The target was a phosphoesterase from Petrotogaceae.

Target sequence: MKILLLSDLHIPTRCSIEELRAINFDIYDQIFLTGDITSIEVLDFLNNQKPIIQAVHGNMDDFYIKNLLSEKIMLELYGKTYGLIHGHQTGHAIAEKLIKFFNTNLDVLVFGHSHYQEKFLINNTIFVNPGAFCDGYYGEINLDENNFEINLLHI

Starting minibinder sequence: MLYDVSIRREVDGLALIRHPPRPMSHSEAVDEVLDDARAGDRNARYLVQVRRPDGGGGRSYLFTFPDPDDIDSLTATEFPGRVRLTVAEFRALD

Folding the sequences together gives this model.
Amino acid sequence: MKILLLSDLHIPTRCSIEELRAINFDIYDQIFLTGDITSIEVLDFLNNQKPIIQAVHGNMDDFYIKNLLSEKIMLELYGKTYGLIHGHQTGHAIAEKLIKFFNTNLDVLVFGHSHYQEKFLINNTIFVNPGAFCDGYYGEINLDENNFEINLLHI
Amino acid sequence: MLYDVSIRREVDGLALIRHPPRPMSHSEAVDEVLDDARAGDRNARYLVQVRRPDGGGGRSYLFTFPDPDDIDSLTATEFPGRVRLTVAEFRALD
């Protein structure tokens, strides 16, 4: 399974929807989209791509997006528990505080908001921010029963 | 026809997704929502994402109970168009 990690698109205010066309969506099975999208047209564009979208809303998302999407998602894939959250809930996306919003242990927490691309480990939880796609940053997860790899990428 | 379907149950801003997307019909998708709702809290929302298997795109449906004491009150709202469907109308999309 191959998962595309996107956050902080800020389309159309900071970049064009045409920048999403640089992504080859056909190689992915799912998209984890961690907020600040910021228009429903972007969700419609992504819904026309092959992968299934798991998306949360961010602080800059409009009321239509906030009504459609959840604040947080928890899911399990190949025995690993994932949490998706934008990060504005703690102001500056403070990792140690963000995990408390799930009231459980996570193997992976995917977030955004800071626009800072990073991956790190705290107390057996991997935290990953794919960075701001409006700046050309994104990520991916490659996983199966035997493999688990997180890659941070730039267009 | 079978579609790639994702169902998430949301309560208090937290959505739980326990399965990867599955091959399902519209009828099978709403049956899973109803089965979960019989066991659970009908103040939940269900986001059901339905994707064509040929890569031709998808639609999202928000399932709610206008009357949480009546399981037959379940309705689906398509986004972004906000088209409201009964359970029978949703099954007929198969």
């Amino acid at each position: 399974m191959k998962i595309l990690l996107l956050s902080d698109l800020h389309i159309p205010t900071r970049c064009s929807i045409e920048e999403l066309r640089a992504i080859n969506f056909d190689i992915y099975d799912q998209i984890f989209l961690t907020g600040d999208i910021t228009s429903i047209e972007v969700l419609d564009f992504l819904n026309n791509q092959k992968p299934i979208i798991q998306a949360v809303h961010g602080n800059m998302d409009d009321f239509y997006i906030k009504n459609l999407l959840s604040e947080k998602i928890m899911l399990e894939l190949y025995g690993k528990t994932y949490g998706l959250i934008h990060g504005h809930q703690t102001g500056h996306a403070i990792a140690e505080k963000l995990i408390k919003f799930f009231n459980t242990n996570l193997d992976v927490l995917v977030f955004g908001h800071s626009h800072y691309q990073e991956k790190f480990l705290i107390n057996n939880t991997i935290f990953v921010n794919p960075g701001a796609f409006c700046d050309g940053y994104y990520g991916e997860i490659n996983l199966d029963e035997n493999n688990f790899e997180i890659n941070l990428l730039h267009i | 026809m079978l579609y790639d379907v994702s169902i998430r149950r949301e309560v208090d801003g937290l959505a739980l997704i326990r399965h990867p997307p599955r091959p399902m019909s519209h009828s099978e998708a709403v049956d899973e929502v109803l089965d979960d709702a019989r066991a659970g809290d009908r103040n939940a929302r269900y986001l059901v994402q339905v994707r064509r298997p040929d890569g031709g795109g998808g639609r999202s449906y928000l399932f709610t109970f206008p009357d949480p004491d009546d399981i037959d009150s379940l309705t689906a709202t398509e986004f972004p168009g906000r088209v409201r469907l009964t359970v029978a109308e949703f099954r007929a999309l198969d």

All structures and outcomes described here were computed, and none was measured.

The first variant carried R51Y. In the starting design, the initial baseline, R51 on binder strand 4 hydrogen-bonded to the backbone of target N47, Q49 and K50 and lay against K50, P51 and I52. The predicted interface after R51Y was much more stable, and the variant became the baseline. Y51 hydrogen-bonded to target N47 and rested on P51 and I52. In this background, the ring may have suited that nonpolar patch while still offering a polar group.

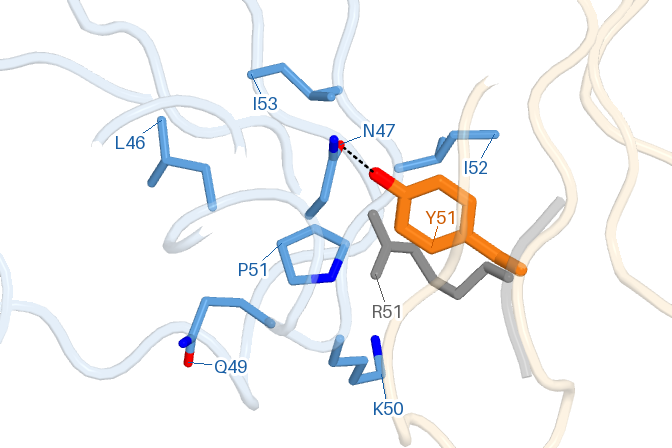
R51Y beside target N47, P51 and I52, with the old side chain gray, the new one orange and target residues blue. In every panel, a dashed line is a polar contact in that particular model; the text follows the consensus of the predictions, so the two can differ.

L16I/Y51R altered strand 2, where L16 touched target M74, and removed the tyrosine from the P51 and I52 patch. Checked in silico, it looked like a downgrade and was discarded. I16 still touched M74, while R51 bonded to the target backbone at N47 and Q49 to P51. Loss of the tyrosine was the likelier cause, although L16I was not tested alone.

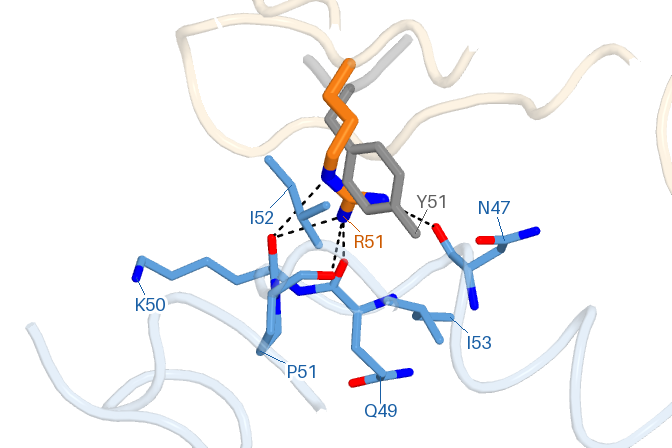
Y51R beside target N47, Q49, K50, P51 and I52.

Y51R/A92R paired the same reversal with a substitution in binder helix 2, where A92 had no consistent target contact. Predicted binding was far weaker than that of the baseline, which was retained. The binder could not be placed reliably, so no contacts explained why this pair fared so poorly.

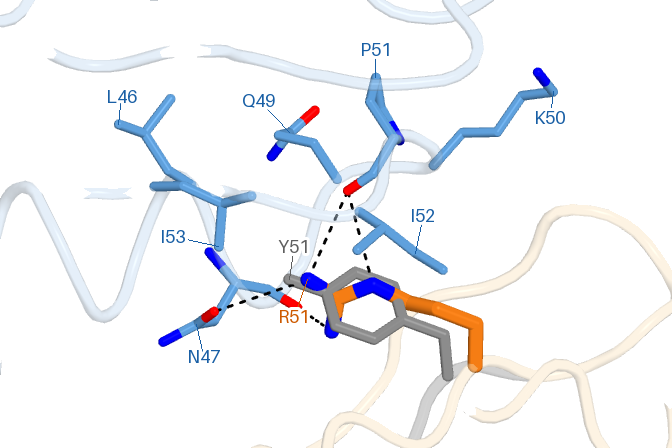
Y51R with target L46, N47, P51 and I52.

A15Y/Y51I replaced the same tyrosine along with strand 2 residue A15, which touched target I73 and paired with the backbone of K72 and M74. The substitutions pushed predicted binding sharply downward and were dropped. No dependable binding mode emerged. A bulky ring may have crowded the paired strands, but its effect could not be separated from the change at position 51.

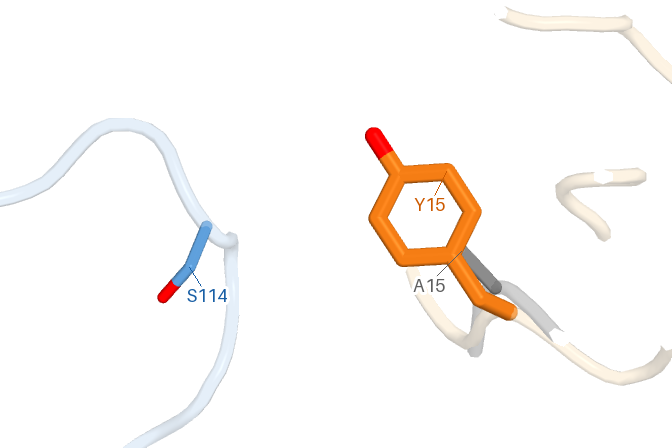
A15Y near target S114, with the old binder superimposed on the new pose.

L14K/S60D put charges at L14, a strand 2 residue lying against target K72 and F102, and at S60, which grazed target N47 from strand 5. The modelled interface was far less stable, and neither was kept. The binder's placement was uncertain. Lysine may have been a poor match for the largely nonpolar surface under L14, though the aspartate could also have contributed.

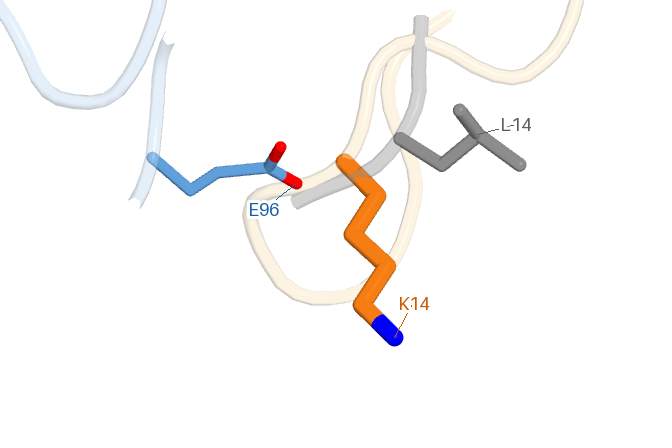
L14K near target E96, with the old binder superimposed on the new pose.

P21F/G55E changed two binder loop residues: P21 rested on target I52, and G55 brushed target Q49 and K50. In silico, this looked like a major downgrade, and the baseline stood. No reliable complex was available to explain it. Proline and glycine both shape loops, so either replacement could have disturbed the local backbone.

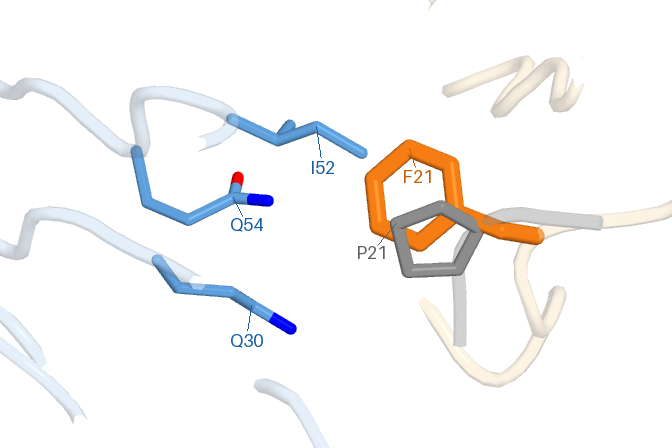
P21F with target Q30, I52 and Q54.

F79A/R82V shortened two side chains facing a target helix. Loop residue F79 covered target Y64 and L68, while R82 on strand 7 touched and hydrogen-bonded to Y64. Computed binding was weaker than that of the baseline, and the pair was rejected. A79 still reached L68, but V82 only skimmed Y64, suggesting that reduced contact with this aromatic residue was costly.

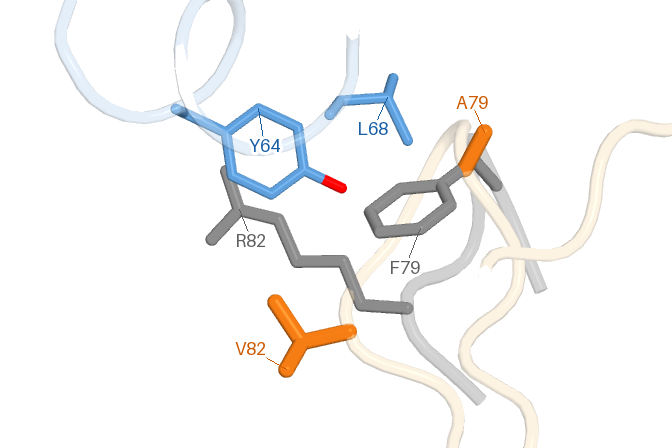
F79A/R82V opposite target Y64 and L68.

L16R/I17V changed neighbors on strand 2. L16 touched target M74, and I17 paired with the M74 backbone while contacting Q54, I73 and L75. Together the substitutions moved predicted binding upward, and both entered the baseline. V17 preserved the backbone pairing and L75 contact, whereas R16 hardly reached M74. Binder R8 now lay against target Q54, and binder L14 against M74. The smaller valine may have let the strands settle differently, but neither substitution was isolated.

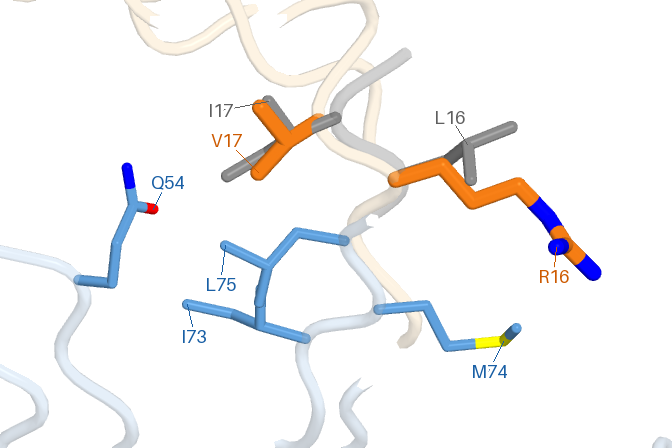
L16R/I17V with target Q54, I73, M74 and L75.

S6L/L14D replaced S6, which hydrogen-bonded to target Q54 from strand 1, and L14, which now contacted target K72, M74 and F102. The resulting interface was predicted to be much less stable, and the variant was set aside. L6 touched I52 and Q54 without the hydrogen bond, D14 retained only K72, and binder R8 lost its hold on Q54. As with lysine, a charge at position 14 probably suited the nonpolar patch poorly, although the lost Q54 bonds offered another explanation.

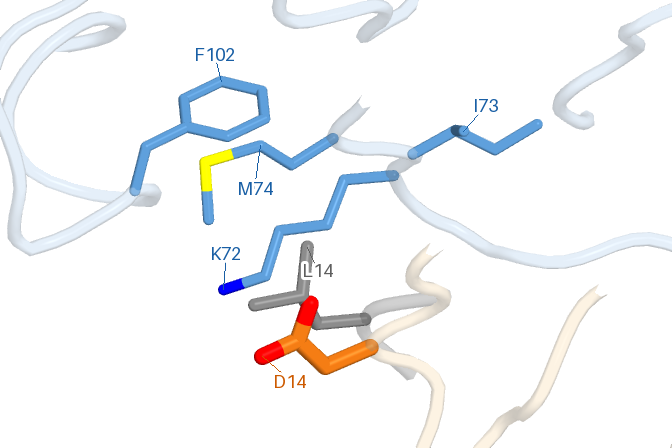
L14D with target K72, I73, M74 and F102.

R45Y replaced a strand 4 arginine that hydrogen-bonded to the backbone of target N67. On computation it appeared to be a large downgrade, so R45 stayed. The variant had no well-defined position on the target. Arginine's long, flexible hydrogen-bond donor plausibly reached a carbonyl near the end of the target helix that a rigid tyrosine could not.

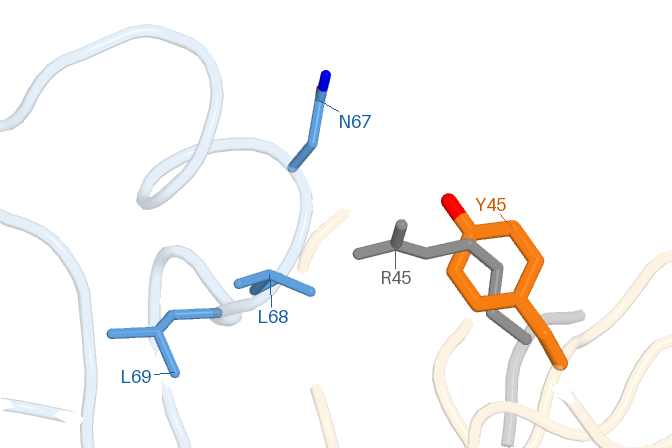
R45Y beside target N67, L68 and L69.

R8N shortened a strand 1 residue that hydrogen-bonded to target Q54 and lay against Q54 and I73. Its predicted binding was stronger than that of the baseline, and it was carried forward. N8 kept the hydrogen bond without the packing, and binder R45 gained a bond to the backbone of target L68. A compact amide may have satisfied Q54 at a lower cost in side-chain freedom.

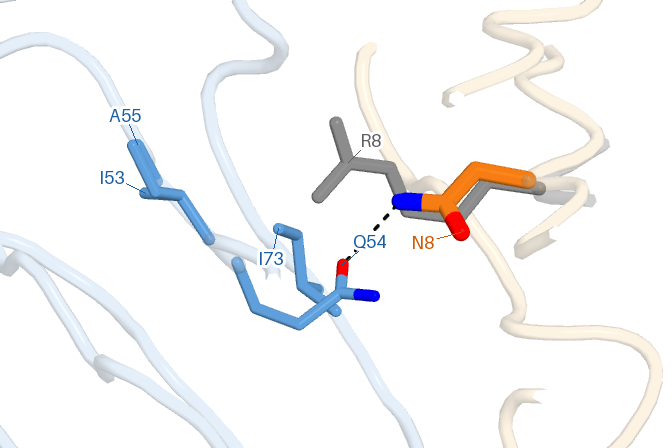
R8N with target I53, Q54, A55 and I73.

G57I added a branched side chain to a binder loop that lightly touched target N47, N48 and Q49. It drove modelled binding steeply downward and was not retained. I57 contacted N48, but hydrogen bonds from binder S6 to target Q54 and from binder R45 to target L68 disappeared, as did the contact of binder Q49 with target I52. These scattered losses suggested that added bulk or reduced loop flexibility had shifted the binder.

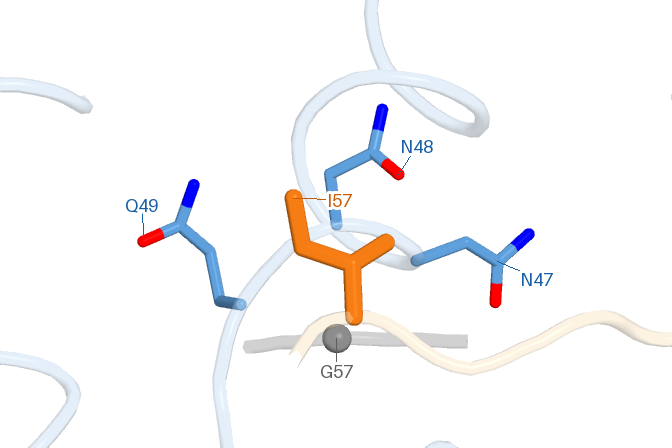
G57I beside target N47, N48 and Q49.

Y51R/F79V replaced Y51, then bonded to target N47 and resting on K50, P51 and I52, and F79, which touched target L68. The computed interface was more stable, and this variant became the baseline. R51 bonded to the backbone of N47 and P51 and lay against N47 and I52. V79 kept the L68 contact, and both its backbone and binder S60 gained hydrogen bonds to N47. Binder Q49 gained packing against target I53, while binder R16 lost packing against M74. Since arginine had fared worse at position 51 earlier, its value probably depended on context, with V79 or the intervening substitutions permitting a closer fit around N47.

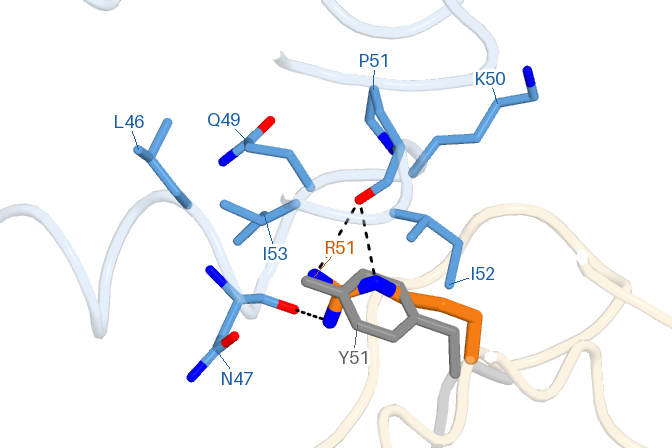
Y51R with target N47, P51, I52 and I53.

N8F/Q49L exchanged two amide side chains for nonpolar ones. N8 hydrogen-bonded to target Q54, while binder Q49 on strand 4 bonded to the backbone of target I53 and touched I52 and I53. Predicted binding was far weaker than that of the baseline, and the variant was discarded. No trustworthy complex formed in the model. Neither new side chain could hydrogen-bond, a plausible cause, though their separate effects were unknown.

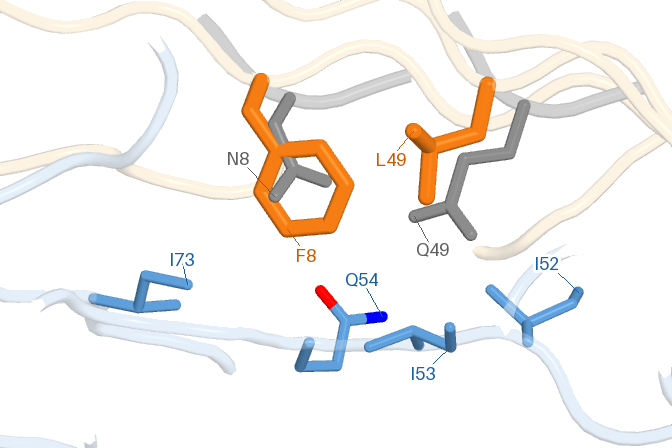
N8F/Q49L with target I52, I53, Q54 and I73.

L14V/R16H altered L14, which spanned target K72, I73, M74 and F102, and R16, which grazed M74. In silico it looked like a wash, leaving the baseline unchanged. V14 only brushed K72, but H16 settled against M74 and binder P21 reached target Q30. Those gains may have offset the losses, or a smaller uncharged residue may have sufficed at position 14.

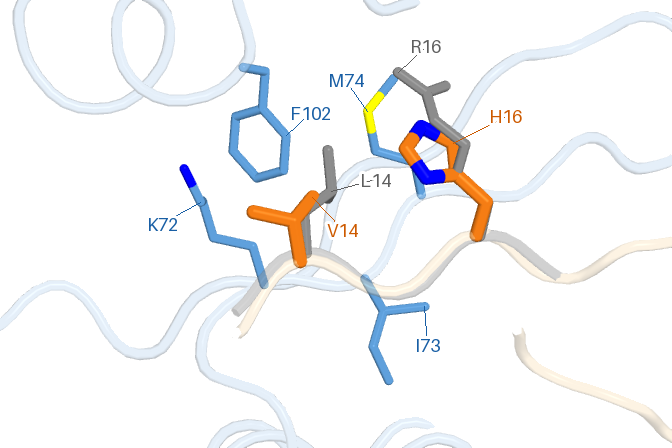
L14V/R16H with target K72, I73, M74 and F102.

G55S/G57Q replaced two loop glycines, G55 skimming target K50 and G57 skimming target N47, N48 and Q49. The pair pushed predicted binding downward and was dropped. Neither new residue held a consistent target contact, and the backbone bond from binder V79 to N47 was lost. Taken with G57I, this suggested that the loop benefited from glycine's small size or flexibility.

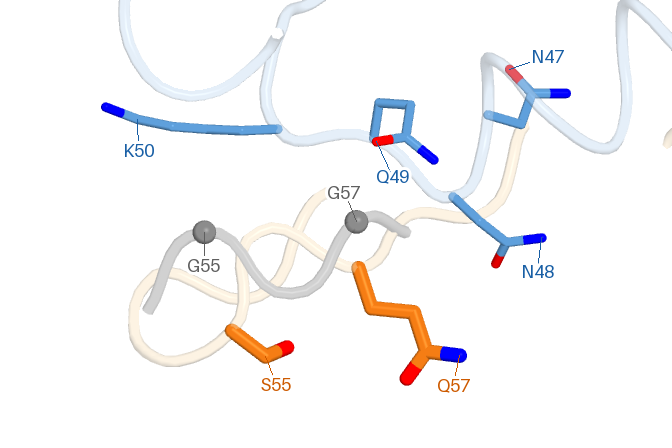
G55S/G57Q beside target N47, N48, Q49 and K50.

E10Q removed the charge from a strand 1 residue that touched and hydrogen-bonded to target S70. The modelled interface was about as stable as before, and E10 was retained. Q10 bonded instead to the backbone of target L68. Binder P20 and P21 gained contacts with target L77 and Q30, respectively, while binder L14 lost target F102 and binder V79 lost its bond to N47. These changes may have roughly cancelled.

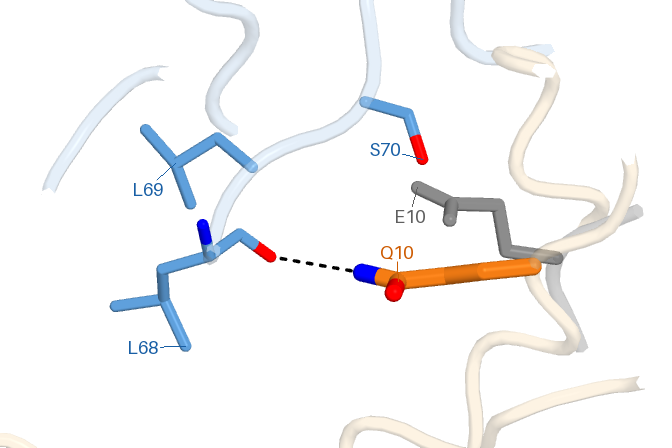
E10Q with target L68, L69 and S70.

The best design overall was the baseline established by Y51R/F79V. It differed from the start by R8N/L16R/I17V/F79V, had a confidently modelled interface and was predicted to bind far better.

Final sequence: MLYDVSINREVDGLARVRHPPRPMSHSEAVDEVLDDARAGDRNARYLVQVRRPDGGGGRSYLFTFPDPDDIDSLTATEVPGRVRLTVAEFRALD

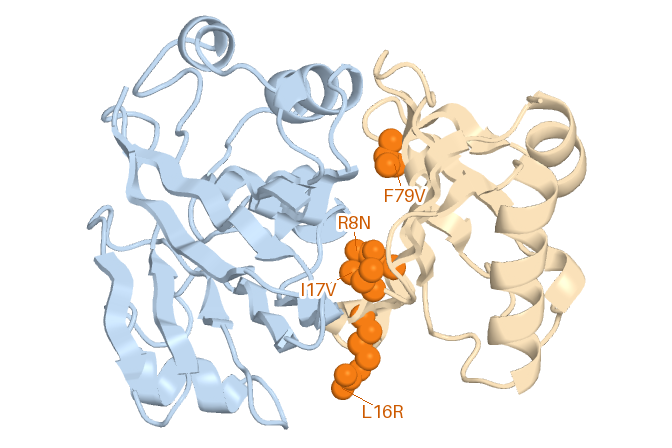
The final complex, with the target pale blue, the binder pale orange and side chains that differ from the start as orange spheres.

Overall, the predictions favored a binder whose G13, A15 and V17 paired backbone to backbone with target E71, K72 and M74, with a small residue at 15 and nonpolar residues at 14 and 17. Position 16 appeared more permissive. They favored hydrogen-bonding side chains around this pairing: a short amide at binder position 8 for target Q54, glutamine at 49 for the I53 backbone, and arginine at 45 for the N67 and L68 backbone. Glutamate and glutamine served similarly at 10. Binder position 51 engaged target N47 and I52 through tyrosine or, in the final background with V79, arginine. Binder G58 and S60 also bonded to N47, while P21, V79 and R82 covered target I52, L68 and Y64, respectively. The predictions disfavored tyrosine at 45 and bulk at G57. On the less certain evidence of paired substitutions, they also disfavored charge at 14, large rings at 15 or 21, nonpolar replacements at 8 and 49, and shortening 79 and 82 together.